Student: The target is an archaeal cupin domain-containing protein: MKIFRYQEATEFEPIAGVRRRMLACGEKAQIVEYFLPKGTIFPLHMHPHEQTGFVERGVLRVSIGGQEYILGAGDGYYIPPNVEHSTTALEDCINVDVFSPPRDEYKDR

The starting binder is an antibody Fv: VH: QVQLVQSGAEVKKPGASVKVSCKASGYTFTDKEMNWVRQAPGQGLEWMGNIFPGEGYTNYNEKFKNRVTMTRDTSTSTVYMELSSLRSEDTAVYYCARSIYDVLDYWGQGTLVTVSS VL: DIVMTQSPDSLAVSLGERATINCKSSQSYNDDELTKALVTWYQQKPGQPPKLLIYWTSKLASGVPDRFSGSGSGTDFTLTISSLQAEDVAVYYCQNNFTLPLTFGGGTKVEIK

Folding the sequences together gives this model.
């Protein structure tokens, strides 16, 4: 059992201006926060990890499996394993993603 | 079969506005974003913005945001782009183009807008 | 805004020879695990609208012959026509696919030598 403090999370910059923090990680689930500046396109990709998430702030376009959706604060999404997806910040955004299983490359040591 | 059919050429005076239409067929209109891209004579391509027809959400290139309005009519599967306060440098062919993942996969035939005194 | 710089501005190539078009973006990504900068290529023949040729740097659009290929990473991207055909005379544009506003290169005109 472990408590994760926001101020102690390592901030990573995967793309210029984008910030990522691993907020919590257990055996089967991992919570990650992203800050996306307006105009950021998080490129089309896929992964075996199931992903759920929501928009905490801003307007995010989520493109999943050939469909596009415009999401605002409080709206959630589900991305099945190995489904192509991309996200675009139409305003400065904060979104929170939960991966299952955890993504090893994001784990706090 | 995806088709995007645009309204005809227009001649305008400086200071006027123009409204170009783009009628979509061959797919579910509300599933993909529609973009407007212009091309001045002998020049390259310039993205003006897009509209998501489902909710009507628009995203404009900052260069045009005070002069451009994009709308749609879901009952006719048609998008519109209106550009106001026209200048001679707005003379261009205006294309509508459908997108997914910001890839412009199908383009309309283009609409020439000529701005001359 | 991302500036996409194409070179050369024009290119004359003999039928059946290789044509190579370069596109350079003004920015790249820092993360080598998660994301790659992606570009899209369009072909525009005289008097026609642009046509999607290659997306996501290297994937051919439907109906595009396999003599077309794309590659690149970081800031440097390449469109290659392995054996130029007469119908390939066109202007080719790259597009930034990783930051709004979408921006295009200035174009490369390909001609038969």
């Amino acid at each position: 059992m472990k408590i994760f403090r926001y101020q102690e999370a390592t901030e990573f910059e995967p793309i210029a201006g984008v910030r990522r923090r691993m907020l919590a990680c257990g055996e089967k689930a991992q919570i990650v926060e992203y800050f996306l500046p307006k105009g950021t396109i998080f490129p089309l990709h896929m992964h075996p990890h199931e992903q759920t998430g929501f928009v905490e702030r801003g307007v995010l376009r989520v493109s999943i499996g050939g469909q596009e959706y415009i999401l605002g604060a409080g709206d959630g999404y589900y991305i099945p394993p190995n489904v192509e997806h991309s996200t675009t910040a139409l305003e400065d955004c904060i979104n929170v993603d939960v991966f299952s299983p955890p993504r090893d490359e994001y784990k706090d040591r | 079969q995806v088709q995007l059919v645009q309204s005809g050429a227009e001649v305008k005076k400086p200071g006027a506005s123009v409204k170009v239409s783009c009628k979509a067929s061959g797919y579910t209109f509300t599933d993909k974003e529609m973009n407007w891209v212009r091309q001045a004579p002998g020049q390259g391509l310039e993205w003006m913005g897009n509209i998501f027809p489902g909710e009507g959400y628009t995203n404009y290139n900052e260069k045009f945001k005070n002069r451009v309005t994009m709308t749609r009519d879901t009952s006719t599967s048609t998008v519109y782009m209106e550009l106001s306060s026209l200048r001679s440098e707005d003379t261009a062919v205006y294309y509508c183009a459908r997108s997914i993942y910001d890839v412009l996969d199908y383009w309309g035939q283009g609409t020439l807008v000529t701005v001359s005194s | 805004d991302i500036v996409m710089t194409q070179s050369p501005d024009s290119l004359a190539v003999s039928l059946g020879e290789r044509a190579t078009i370069n596109c350079k973006s003004s920015q790249s990504y820092n993360d080598d695990e998660l994301t790659k900068a992606l570009v899209t290529w369009y072909q525009q023949k005289p008097g026609q609208p642009p046509k999607l040729l290659i997306y996501w740097t290297s994937k051919l659009a439907s109906g595009v012959p396999d003599r077309f290929s794309g590659s690149g990473s970081g800031t440097d991207f390449t469109l290659t026509i392995s054996s130029l055909q007469a119908e390939d005379v066109a202007v080719y544009y790259c597009q930034n696919n990783f930051t709004l506003p979408l921006t295009f290169g200035g174009g490369t005109k390909v001609e038969i030598k």

Where does it sit?

Tutor: Across strands and loops, covering a hydrophobic patch around P14, I15, F42 and P43 and a charged area around R61 and E68. Every structure and binding effect here is computed, not measured. Binder residues carry H: or L: for heavy or light chain, numbered sequentially along each; target residues have no prefix.

Student: Would H:S99→Y, L:T35→F and L:T99→N together be a step backward?

Tutor: No, the prediction is more like standing still. All three positions start with little contact. Now H:Y99 in CDR-H3 meets R61, L:F35 in CDR-L1 meets F42, and L:N99 in CDR-L3 hydrogen-bonds to T40's backbone. Lost packing by H:E33 may offset these gains. The start remains the incumbent, our best design so far.

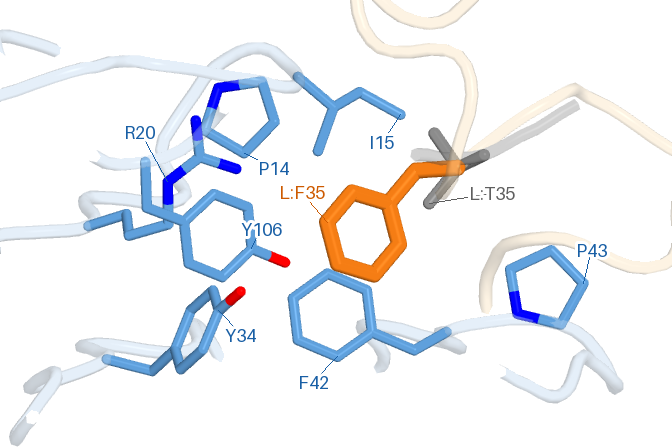
L:T35→F near F42 and P43, with the old side chain gray, the new orange and target residues blue. Here and below, any dashes link polar atoms that lie close in one sampled model; only those that persist from model to model count as bonds in the text.

Student: Does L:F98→I, in CDR-L3, strengthen binding?

Tutor: Yes, predicted binding strengthens, and this becomes the incumbent. The backbone hydrogen bond with I41 persists, while L:L34 gains contact with P43. A smaller hydrophobic side chain may let neighboring loops settle better.

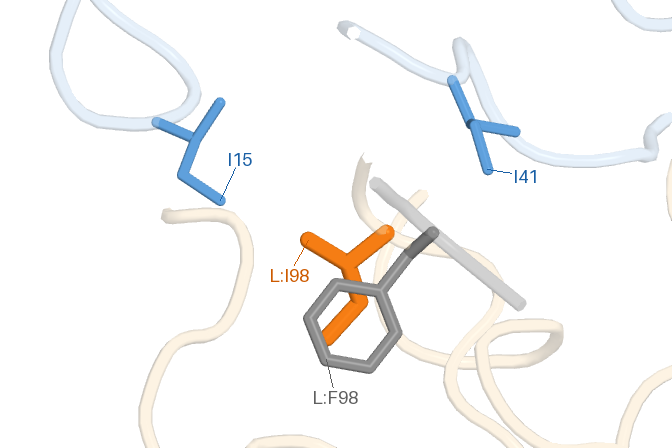
L:F98→I beside I15 and I41.

Student: Is the design with H:F52→L, L:L34→K and L:K59→R predicted to bind more strongly or more weakly?

Tutor: Neither, so the incumbent stays. In CDR-H2, H:L52 keeps I70 and adds E68; in CDR-L1, L:K34 keeps F42 but loses P43; in CDR-L2, L:R59 preserves the salt bridge to E84.

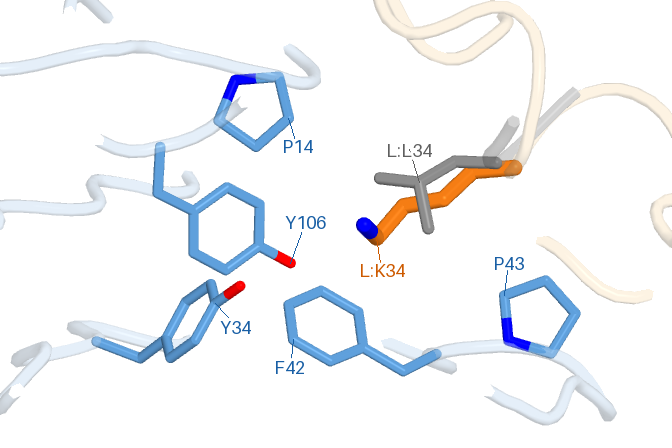
L:L34→K near F42 and P43.

Student: I need a binder at least as good as the incumbent. Does L:K59→L clear that bar?

Tutor: No, it is predicted to fall short. Uncharged leucine cannot pair with E84 and finds no lasting partner, which probably explains the loss.

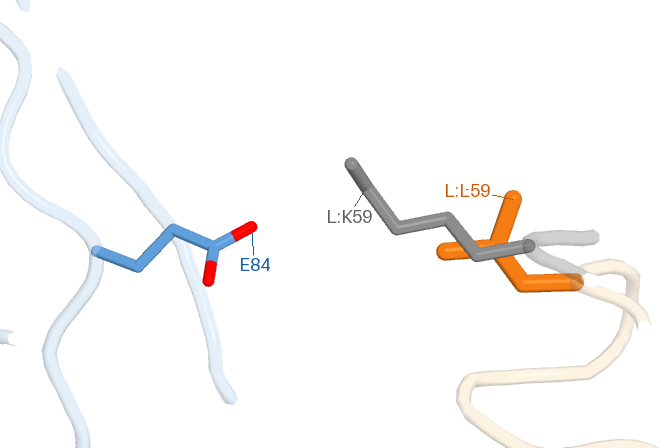
L:K59→L beside E84.

Student: Would H:I100→Y, in CDR-H3, set the binder back?

Tutor: Yes, modelled binding worsens. Isoleucine rests against G66, Q67 and E68, whereas tyrosine makes no consistent contact. Its ring may be too bulky to fit there.

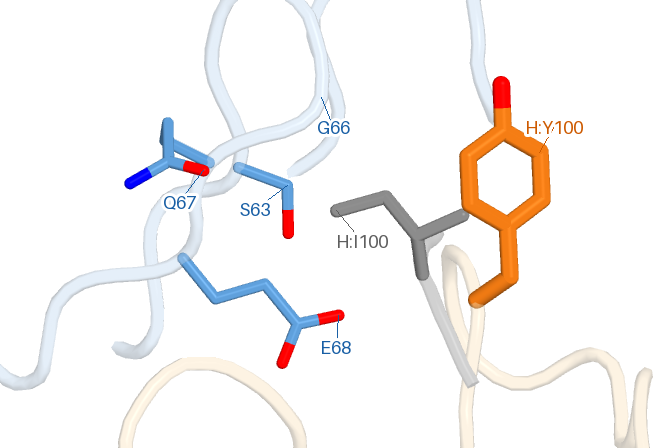
H:I100→Y near G66, Q67 and E68.

Student: Does the neighboring substitution H:Y101→L strengthen binding?

Tutor: No, predicted binding gets weaker. Leucine keeps the packing against L44 and S63 and the backbone hydrogen bond to E68, but lacks tyrosine's hydroxyl for bonding to G66's backbone. H:K32 and H:I100 also let go of G66, so the cost may reflect wider loosening in this particular design.

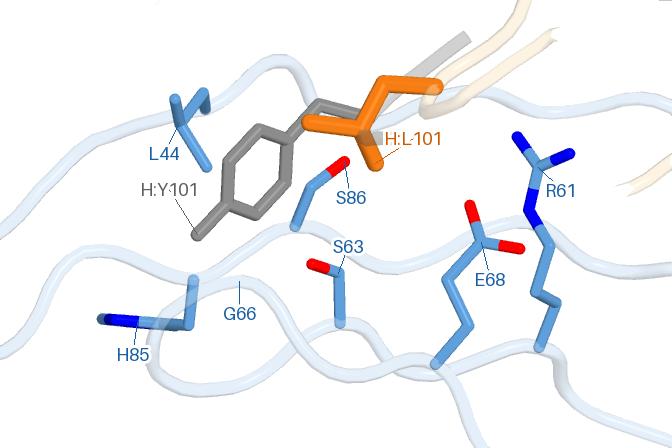
H:Y101→L among L44, S63, G66 and E68.

Student: Is H:S99→A predicted to strengthen or weaken binding?

Tutor: To weaken it. Both residues only graze E68, so direct contacts don't explain this. Contacts with R61, Q67 and E84 slip elsewhere, suggesting that serine may support the shape of CDR-H3.

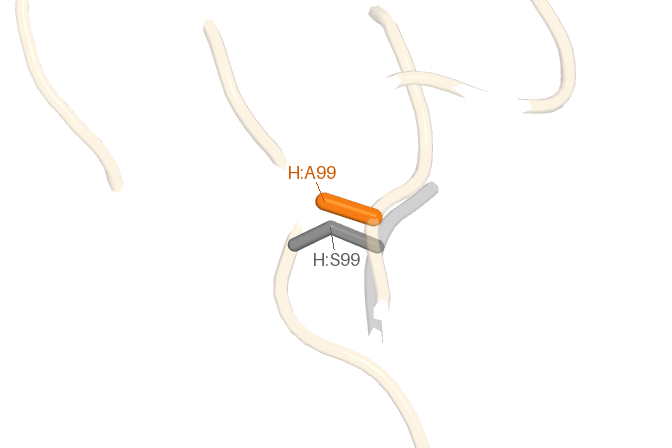
H:S99→A, with no target residue close enough to draw.

Student: Does L:Y29→W, in CDR-L1, at least match the incumbent?

Tutor: Yes, and it is predicted to surpass it. Tyrosine touches P14, I15 and P43 and hydrogen-bonds to I41's backbone. Tryptophan gives up that bond but also spreads over V18, T40 and F42. Covering more of this hydrophobic patch apparently outweighs losing both the bond and the L:K59 salt bridge. The incumbent now carries L:I98 and L:W29.

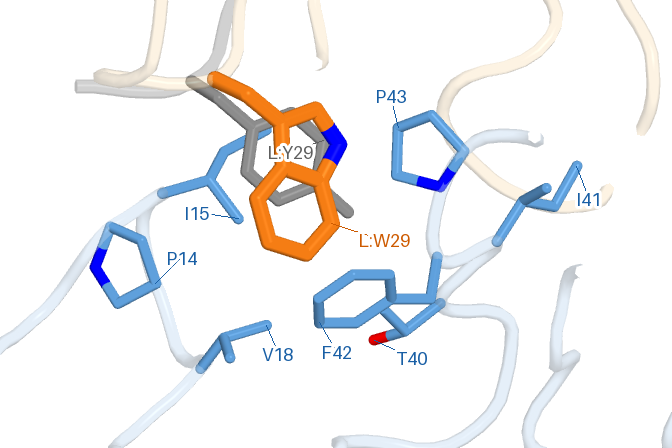
L:Y29→W among P14, I15, V18, T40, F42 and P43.

Student: Would H:Y101→S be a step backward?

Tutor: No, computed binding holds level, and the incumbent stays. Serine sheds the ring's packing and the G66 bond, but hydrogen-bonds to S63 and keeps the backbone bond to E68. New contacts elsewhere, including H:Y57 with E91, may help compensate.

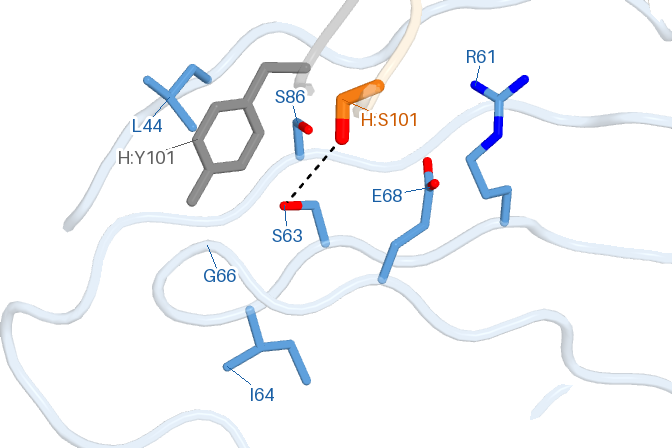
H:Y101→S near S63, G66 and E68.

Student: Does H:Y101→L strengthen binding on this incumbent?

Tutor: No, predicted binding stays about the same, so tyrosine remains. Leucine makes the same contacts as before, this time without the penalty. A substitution's cost can evidently depend on the design around it.

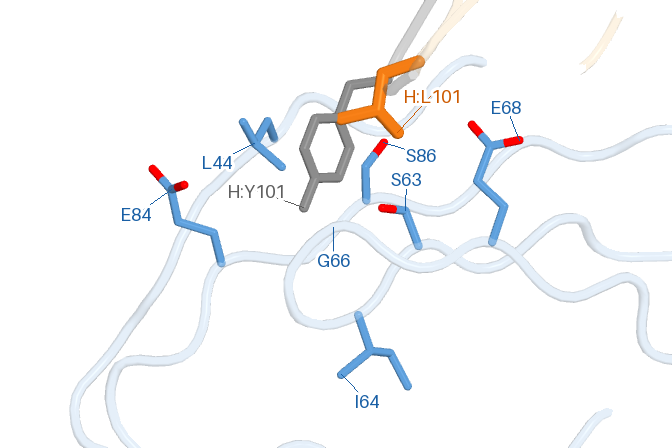
H:Y101→L beside L44, S63 and E68.

Student: Are H:Y57→H, H:Y101→R and L:I98→L together expected to strengthen or weaken binding?

Tutor: They are expected to weaken it greatly. In CDR-H2, H:H57 keeps L90 but loses V59. H:R101 trades its G66 contacts for a hydrogen bond to S63, and neighboring H:I100 loses E68. L:L98 keeps the I41 bond and adds I15. No single substitution can be assigned the blame.

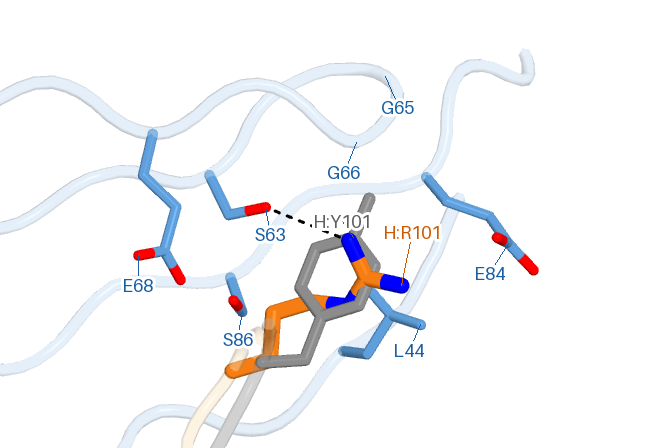
H:Y101→R near L44, S63 and E68.

Student: With the incumbent as the bar, does H:Y101→V clear it?

Tutor: Yes, it is predicted to match the incumbent, though it doesn't replace it. Of tyrosine's contacts, valine retains only the backbone bond to E68, suggesting that the ring is dispensable in this background.

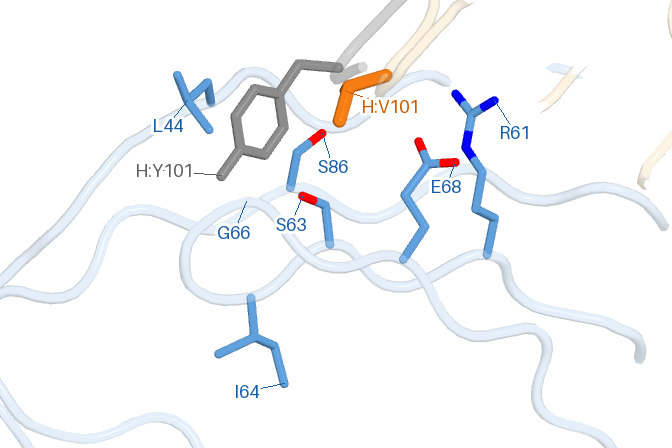
H:Y101→V near L44, S63 and E68.

Student: Would combining L:N30→H, L:L38→R and L:L102→V be a step backward?

Tutor: Yes, predicted binding worsens sharply. In CDR-L1, L:H30 preserves the contacts with P14, but L:R38 loses leucine's hold on P43. In CDR-L3, L:V102 loses a faint touch on I41. Placing a charge by the hydrophobic patch is a plausible cause, though it isn't tested alone.

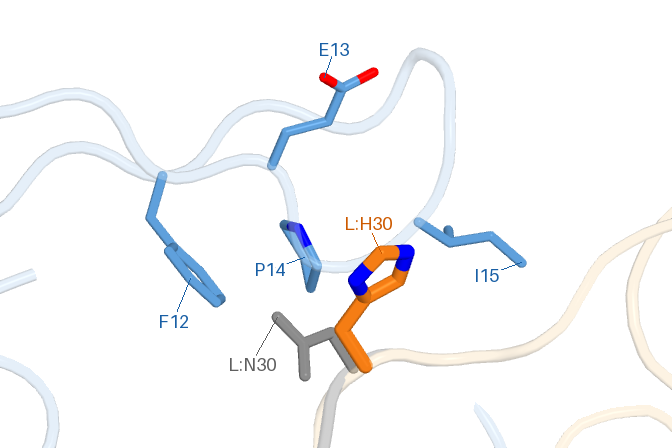
L:N30→H beside F12, E13, P14 and I15.

Student: Do H:Y101→S, L:N30→L and L:N97→L together strengthen binding?

Tutor: Yes, modelled binding strengthens, and all three enter the incumbent. L:L30 keeps the backbone bond and packing with P14 and adds F12, a natural partner for leucine. H:S101 exchanges tyrosine's side-chain contacts for a further hydrogen bond to E68. L:L97, in CDR-L3, only brushes I41, as asparagine does. The L:K59 salt bridge also returns. Since H:Y101→S alone is neutral, the light-chain substitutions probably contribute, but their shares are unknown.

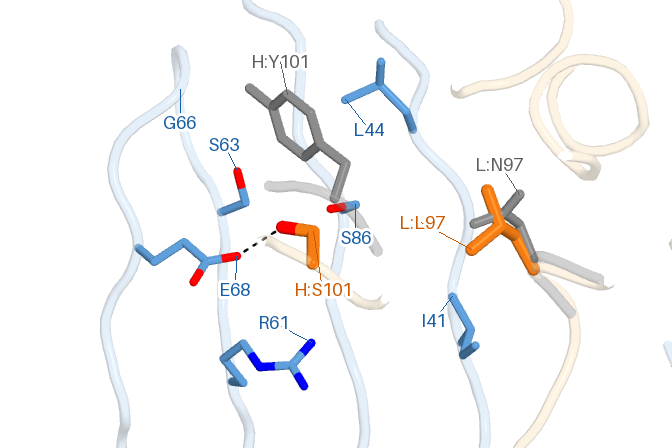
H:Y101→S and L:N97→L with I41, R61, S63 and E68.

Student: Is L:L30→F predicted to strengthen or weaken binding?

Tutor: To weaken it, so leucine stays. Phenylalanine holds P14 but loses F12, and the salt bridges from L:D31 to R20 and L:E33 to R103 disappear. The larger ring may displace this stretch of CDR-L1.

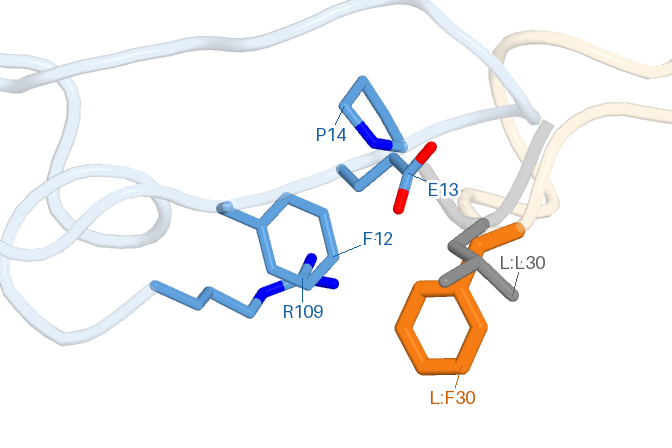
L:L30→F near F12, E13, P14 and R109.

Student: Which design is best overall?

Tutor: The one carrying H:Y101→S, L:Y29→W, L:N30→L, L:N97→L and L:F98→I. It is predicted to bind far better than the start, with a confidently modelled interface: VH: QVQLVQSGAEVKKPGASVKVSCKASGYTFTDKEMNWVRQAPGQGLEWMGNIFPGEGYTNYNEKFKNRVTMTRDTSTSTVYMELSSLRSEDTAVYYCARSISDVLDYWGQGTLVTVSS VL: DIVMTQSPDSLAVSLGERATINCKSSQSWLDDELTKALVTWYQQKPGQPPKLLIYWTSKLASGVPDRFSGSGSGTDFTLTISSLQAEDVAVYYCQNLITLPLTFGGGTKVEIK

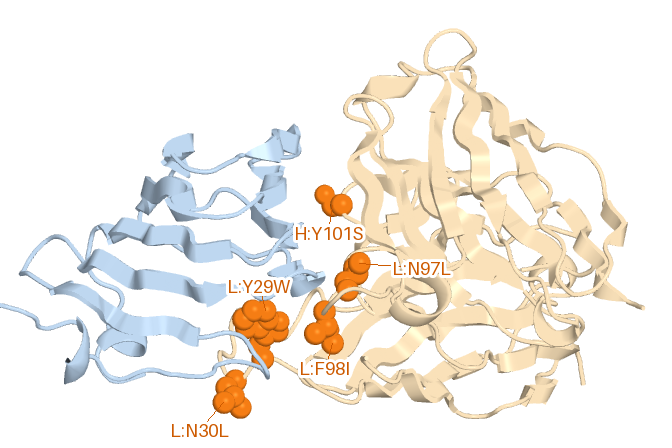
The final complex, with the target pale blue, the binder pale orange and side chains that differ from the start as orange spheres.

Student: What does this target want from a binder?

Tutor: The predictions favor well-fitted hydrophobic side chains in CDR-L1: broad L:W29 over the patch around I15 and F42, L:L30 against F12 and P14, and L:L38 on P43. CDR-L3 supplies backbone bonds to G39 and I41, with L:I98 preferred to phenylalanine.

Around that, they favor complementary charges: H:E33 and H:D102 for R61, L:D31 for R20, L:E33 for R103, and lysine or arginine at L:59 for E84. In CDR-H3 they favor keeping H:S99 and H:I100, while H:101 bonds to E68 through its backbone and accepts serine, leucine or valine once L:W29 is present.

They disfavor tyrosine at H:100, phenylalanine at L:30, alanine at H:99 and leucine at L:59. Arginine at L:38 or H:101 is also suspect, although each appears only alongside other substitutions.